# A helical minibinder against a PPOX class oxidoreductase

A phenylalanine on one of the target's helices is the landmark of this site, with leucines and isoleucines around it and a patch of lysines and arginines nearby. The target is a PPOX class F420-dependent oxidoreductase from Nitrososphaerota, and the binder has 66 residues.

Target sequence: MYHITYMSEDKLSQLSNFKYINIETFKKNGSGVRTPIWFIIYQDIIYFRTDSKSGKVKRIRNNPHVRIAPCDIRGNLKGIWFDGKAKFADSKESSIVFSMIDKKYGFLTALIRSFNKIRGTNPIAMAIVLD

Starting binder: DPDYALIEAFFAAALAYVVYRYYEELASGGGSAEEATAQLRETIREIEEVKRLLYREVEDERDDDQ

Backbone model:
Amino acid sequence: MYHITYMSEDKLSQLSNFKYINIETFKKNGSGVRTPIWFIIYQDIIYFRTDSKSGKVKRIRNNPHVRIAPCDIRGNLKGIWFDGKAKFADSKESSIVFSMIDKKYGFLTALIRSFNKIRGTNPIAMAIVLD
Amino acid sequence: DPDYALIEAFFAAALAYVVYRYYEELASGGGSAEEATAQLRETIREIEEVKRLLYREVEDERDDDQ
Repeated sequence: MYHITYMSEDKLSQLSNFKYINIETFKKNGSGVRTPIWFIIYQDIIYFRTDSKSGKVKRIRNNPHVRIAPCDIRGNLKGIWFDGKAKFADSKESSIVFSMIDKKYGFLTALIRSFNKIRGTNPIAMAIVLD
Repeated sequence: DPDYALIEAFFAAALAYVVYRYYEELASGGGSAEEATAQLRETIREIEEVKRLLYREVEDERDDDQ
């Protein structure tokens, strides 16, 4: 138990100072799709926000296994891959996560919200627990 | 493509607003023009990064993945 907790904190510390992570989610045929995302860490869990209609959400519903690595906006890796499981955040978690993402990324979050509102799409929060 | 056209329209408006705010700050006269220009360049870079994220989100939504 102590070893598992220590290794998870080490993995989280390797991610904590990055603006983007690349998340790899998997199709039914096993092929991965990599997408750079905004993220936050809250209570030792990684969270991200995405559109409810995104391919990431569809793939996670079918296969919750994910991989993540720090990256730049183009997806170029800045660290190693970590395996994890993704799941939906509950409504209380989602409220906190949206607030933390708005604080981390600032004014630019308003652009994404306006775009989604006009498209009629809704953001959701997802949690990633590292293995 | 209407989603891509919408992205381009939002980011044109955002850039115009940011440039307007930049010139308003220069016209008020009290600060460093170099600092204002550096802030403008950084803000434009961040706007372009959000644009890339939105394109990827639209592309990911359209990916035929089951």

Structures and outcomes alike are computed, not measured: each change in binding reflects how a structure prediction model rates the variant's interface.

At the start, binder residues L6, I7 and F10 on helix 1, and L54 and V58 on helix 2, surround that phenylalanine, target F115. Helix 2 also crosses target Y20, W38 and I73 before ending in an acidic tail. Each variant is compared with the incumbent, the best design so far.

## The tail and the periphery

D64->L leaves predicted affinity about the same. The aspartate in the binder's tail has no steady partner, and leucine only grazes target K58, probably burying too little surface to matter.

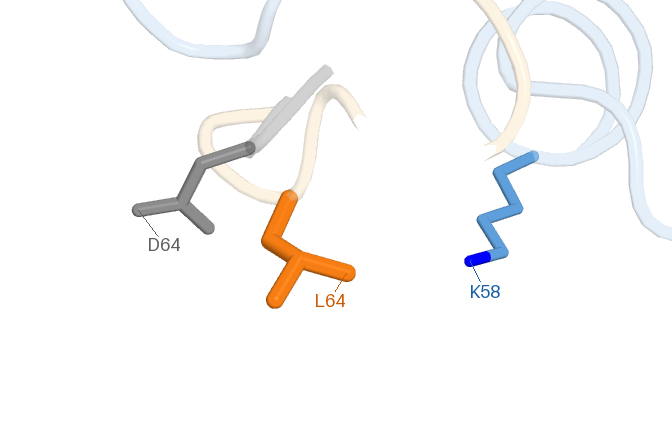
D64->L beside target K58, with the old side chain in gray, the new one in orange and target residues in blue. Here and below, any dashes link polar atoms that lie close in one sampled model; the text follows the consensus of the predictions, so the two can differ.

E46->D, on helix 2, is also neutral in the prediction. Both acids rest against target L108, and the shorter aspartate adds a salt bridge to target K19, while binder L6 picks up target R119. Water competes for exposed charges, which may explain why the new bridge brings no gain.

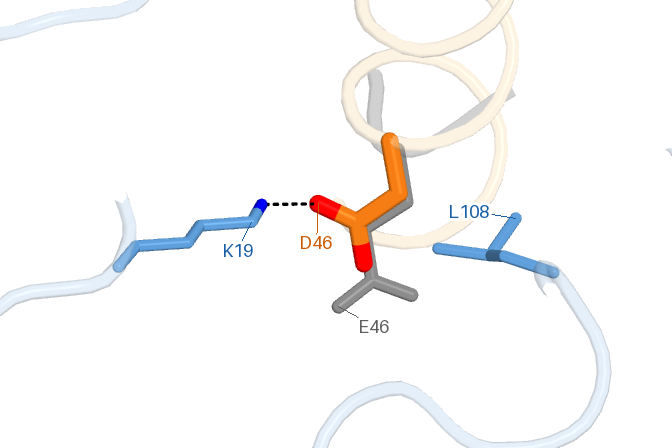
E46->D with target K19 and L108.

With E24->Q, predicted binding holds steady. Neither side chain at this helix 1 position makes a lasting target contact, so the lost charge has no partner to affect.

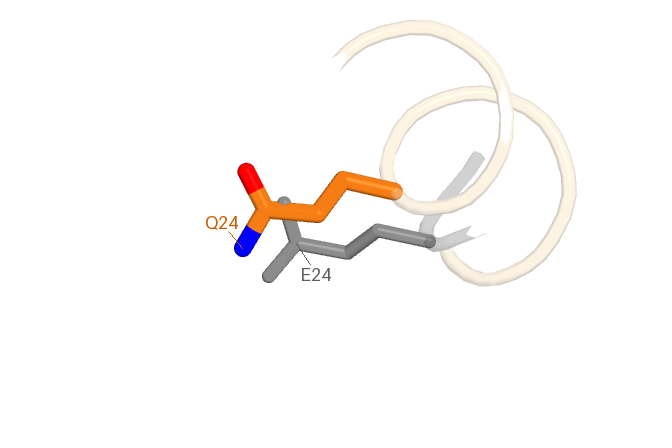
E24->Q, with no target residue close enough to draw.

D65->Y comes out level with the incumbent. The tail aspartate brushes target K27, whereas tyrosine lies against target K58. A ring can cover a lysine's hydrocarbon stem, but here that appears to add little.

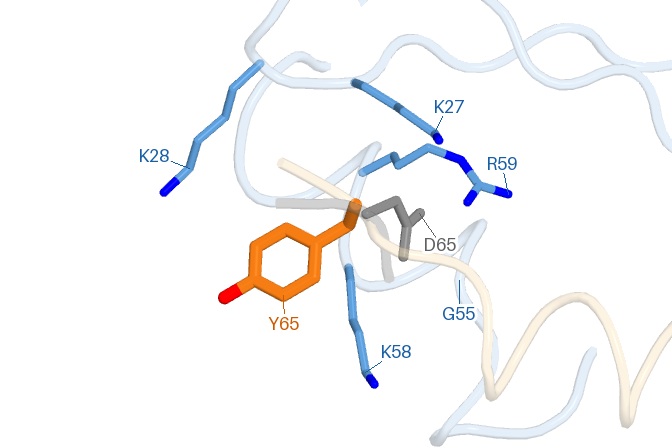
D65->Y near target K27, K58 and R59.

## The hydrophobic face around target F115

Y23->R has no appreciable predicted effect. Neither residue holds a contact with the target from this part of helix 1. Elsewhere, binder F10 replaces A14 against target L111.

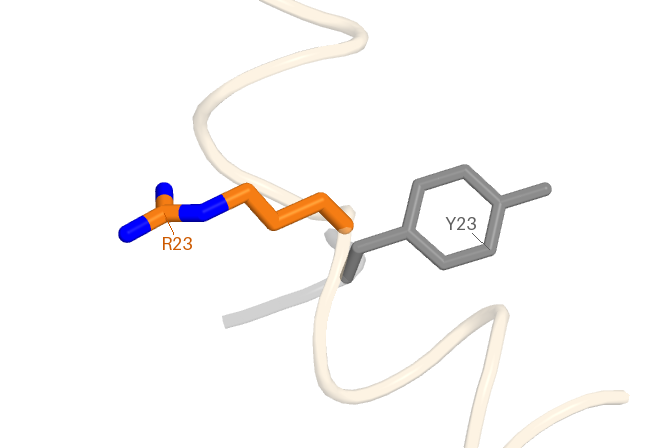
Y23->R, with no target residue within drawing range.

For F10->Y, predicted affinity is essentially unchanged. Phenylalanine sits against target S114, F115 and I118. Tyrosine keeps S114 and I118, hydrogen-bonds to the serine, and exchanges F115 for L111. The gains and the loss may cancel, and the starting design remains the incumbent.

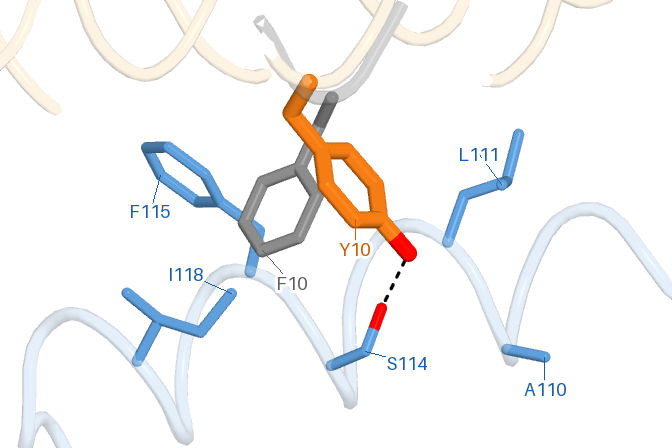
F10->Y among target L111, S114, F115 and I118.

I7->L is predicted to bind more tightly and becomes the incumbent. Both isomers contact target F115 from helix 1. Around them, binder F10 and I47 gain target L111 while A14 loses it. Leucine branches farther from the backbone and suits helices better, so it may let the binder settle more snugly. The switch from A14 to F10 is unlikely to be the whole reason, since Y23->R produces it too.

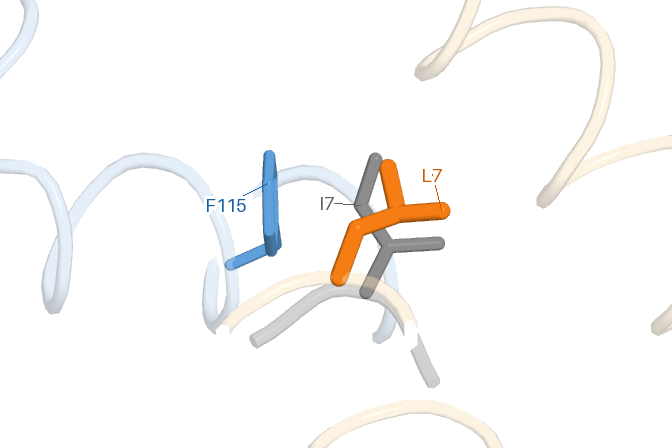
I7->L against target F115.

## Helix 2 along the target surface

E49->D makes little difference to predicted binding. Glutamate forms a salt bridge with target K19, hydrogen-bonds to Y20 and lies against Y20 and I73. Aspartate retains only I73, which suggests that those polar links contribute little overall.

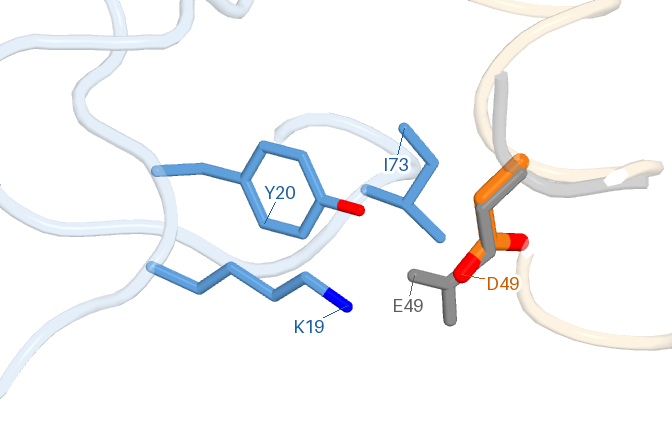
E49->D with target K19, Y20 and I73.

I47->F comes out behind in the prediction. Either side chain touches target L111, but with the ring in place, binder F11 gains target F115, and binder Y17 and V18 reach target F107. Meanwhile binder D3 loses its salt bridge to target R119, and binder L6 leaves target F115 and I118. The extra bulk seems to shift helix 1, and the new contacts apparently do not repay the lost ones.

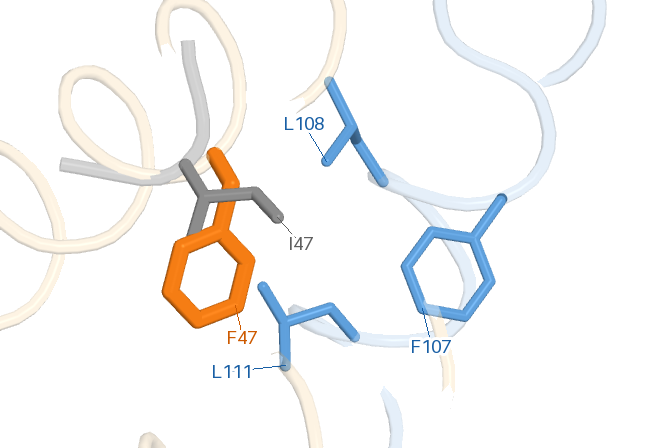
I47->F near target F107, L108 and L111.

Predicted affinity rises with V58->I, which joins L7 in the new incumbent. In the previous incumbent, valine only skims target R119, having lost the F115 contact it had at the start. Isoleucine sits against target F115. Its additional carbon plausibly fills the space between that ring and R119 more completely.

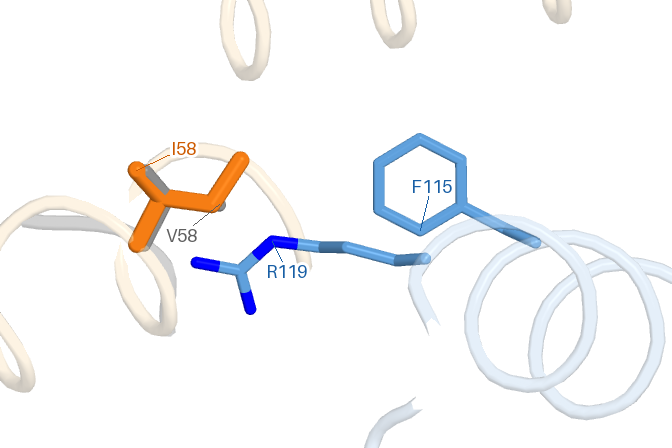
V58->I beside target F115 and R119.

R52->S is predicted to bind about as well as the incumbent. Arginine leans on target I73 but brings its positive charge near target R74. Serine keeps the I73 contact without that repulsion, and any relief may be offset by its smaller surface and weaker helix preference.

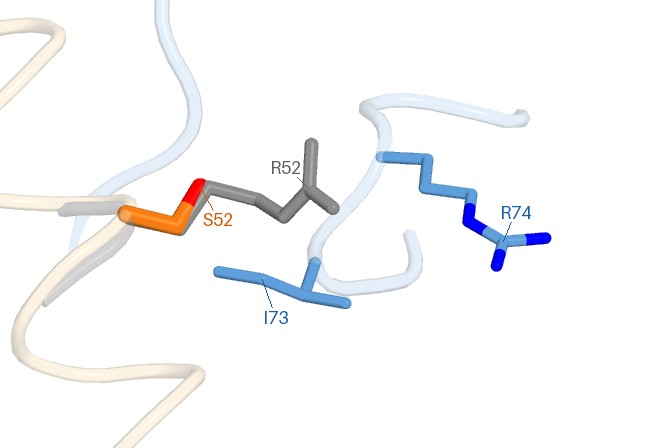
R52->S with target I73 and R74.

E46->D, now in the presence of L7 and I58, again leaves the prediction level. Aspartate keeps target L108 and bridges to target K19, and binder R45 no longer sits near that lysine. The charges look better arranged, yet this edge of the site seems indifferent.

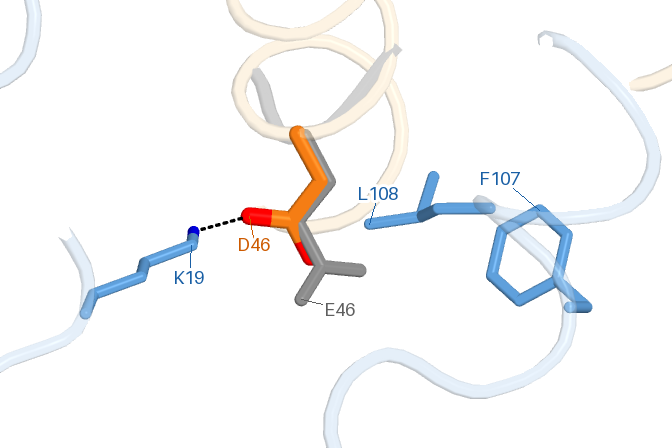
E46->D with target K19, F107 and L108.

## The polar rim and the tail

D64->E does not move predicted affinity appreciably. The longer acid finds no steady partner either, consistent with a tail position that faces solvent.

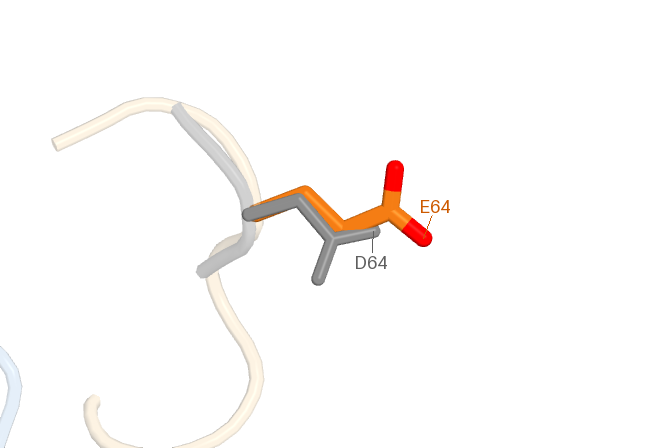
D64->E, with no target residue near enough to show.

The predicted effect of R56->A is negligible. This helix 2 arginine lies against target P36 and R74 and hydrogen-bonds to the backbone of I73. Alanine gives all of that up, while binder D60 gains target T35. Alanine's good fit in a helix may compensate, or the arginine's contacts may be worth little.

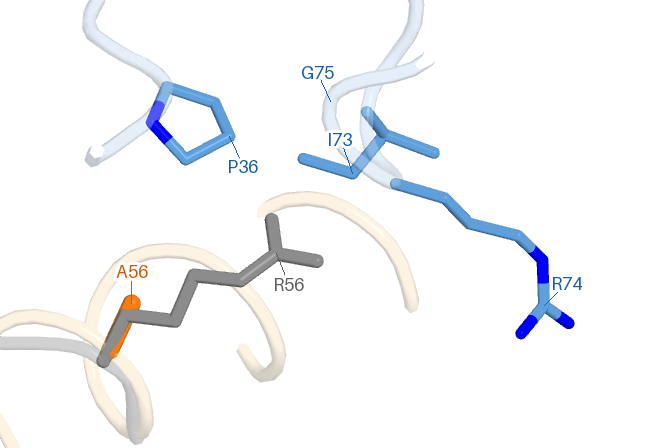
R56->A near target P36, I73 and R74.

D63->Q neither gains nor loses in the prediction. The tail's salt bridge to target K27 gives way to glancing contacts with K27 and V33, so this ion pair appears dispensable.

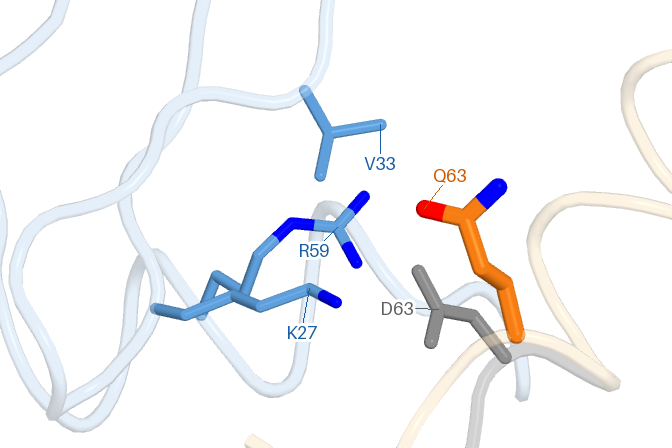
D63->Q with target K27, V33 and R59.

With E49->A, predicted affinity stays near the incumbent's. Alanine drops the links to target K19 and Y20 and keeps I73, much as aspartate does. Binder I58 also gains target R119, and binder R45 is no longer close to K19. A small side chain seems sufficient at position 49.

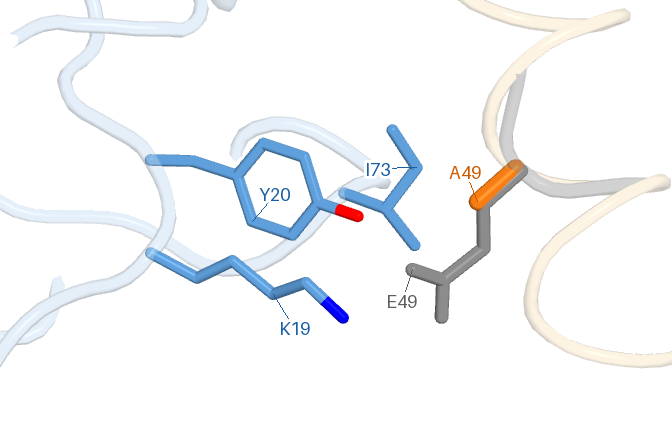
E49->A beside target K19, Y20 and I73.

Q66->W comes out even in the prediction. The binder's terminal residue keeps its backbone hydrogen bond to target K28 and its contact with K58, and the indole adds packing against K28. A large ring at a probably mobile chain end seems to offer little.

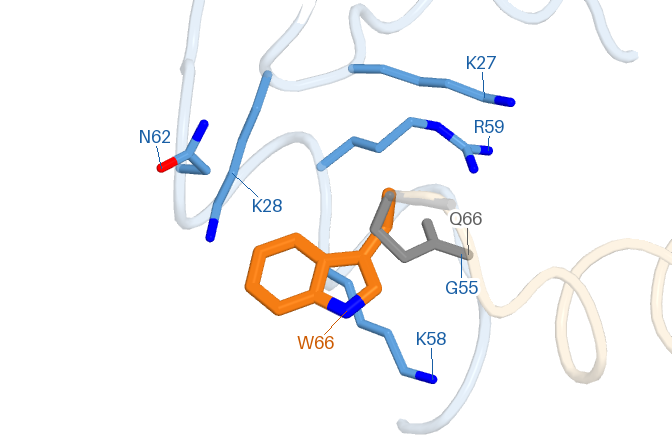
Q66->W near target K27, K28 and K58.

## Helix 2 beside target W38 and F115

Predicted affinity falls sharply with E49->F. The glutamate's salt bridge to target K19 and hydrogen bond to Y20 disappear, and the ring lies against target Y20, P36, W38 and I73. Binder R52 gains a hydrogen bond to the I73 backbone and binder L53 reaches P36, but binder I47 loses target L111 and binder L6 loses target R119. Since aspartate and alanine shed the same polar links without penalty, bulk is the likelier cause: the ring may wedge helix 2 into a poorer position.

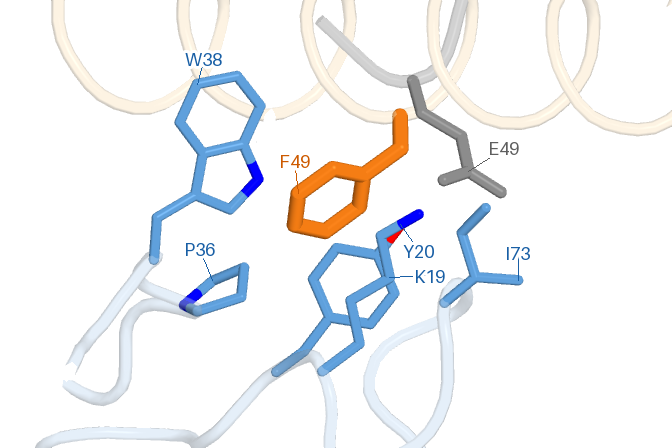
E49->F among target K19, Y20, P36, W38 and I73.

I58->L is predicted to bind much like the incumbent, so isoleucine stays. Leucine trades target F115 for R119. Binder R56 gains a hydrogen bond to the backbone of target R74, binder L6 loses R119, and binder E61 is no longer near the like-charged target D51. The tie suggests that side-chain size matters more at position 58 than contact with F115 itself.

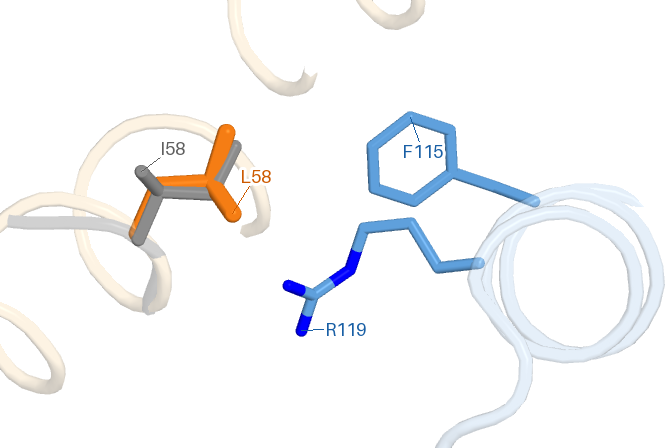
I58->L with target F115 and R119.

## The complex as a whole

The best design carries I7->L + V58->I. It comes out far ahead of the start in the prediction, with a confidently modelled interface.

Final binder: DPDYALLEAFFAAALAYVVYRYYEELASGGGSAEEATAQLRETIREIEEVKRLLYREIEDERDDDQ

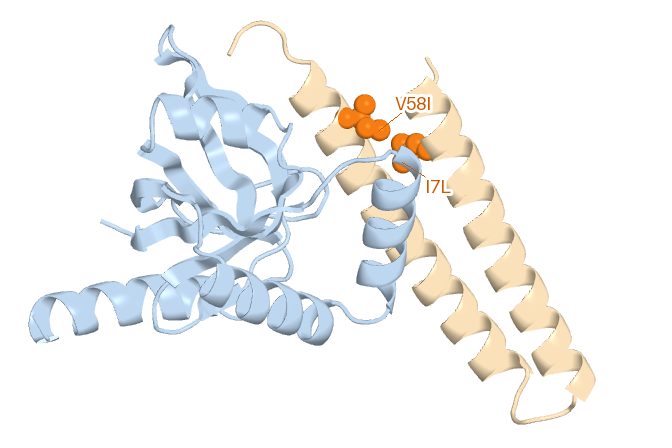
The final complex, with the target in pale blue, the binder in pale orange and the side chains that differ from the start as orange spheres.

## What this target wants

The predictions favor a close aliphatic fit around target F115: leucine over isoleucine at binder position 7, and isoleucine over valine at 58, where leucine does about as well. Position 10 accepts phenylalanine or tyrosine. Binder L6, V50, L53 and L54 complete the modelled hydrophobic contact, reaching target W38, I112, F115 and I118 between them. Binder D3, E57, D60 and E61 pair with target K56, R59 and R119. None of these eight is varied, so their importance is inferred from structure alone.

The predictions disfavor phenylalanine at 47 and, strongly, at 49, even though it creates new contacts. Isoleucine suits 47, and glutamate, aspartate or alanine suits 49. The substitutions tried at 46, 52, 56 and tail positions 63 to 66 change predicted affinity little, whether they add salt bridges, remove them or introduce rings. The computed gains come from small adjustments of shape in the hydrophobic center.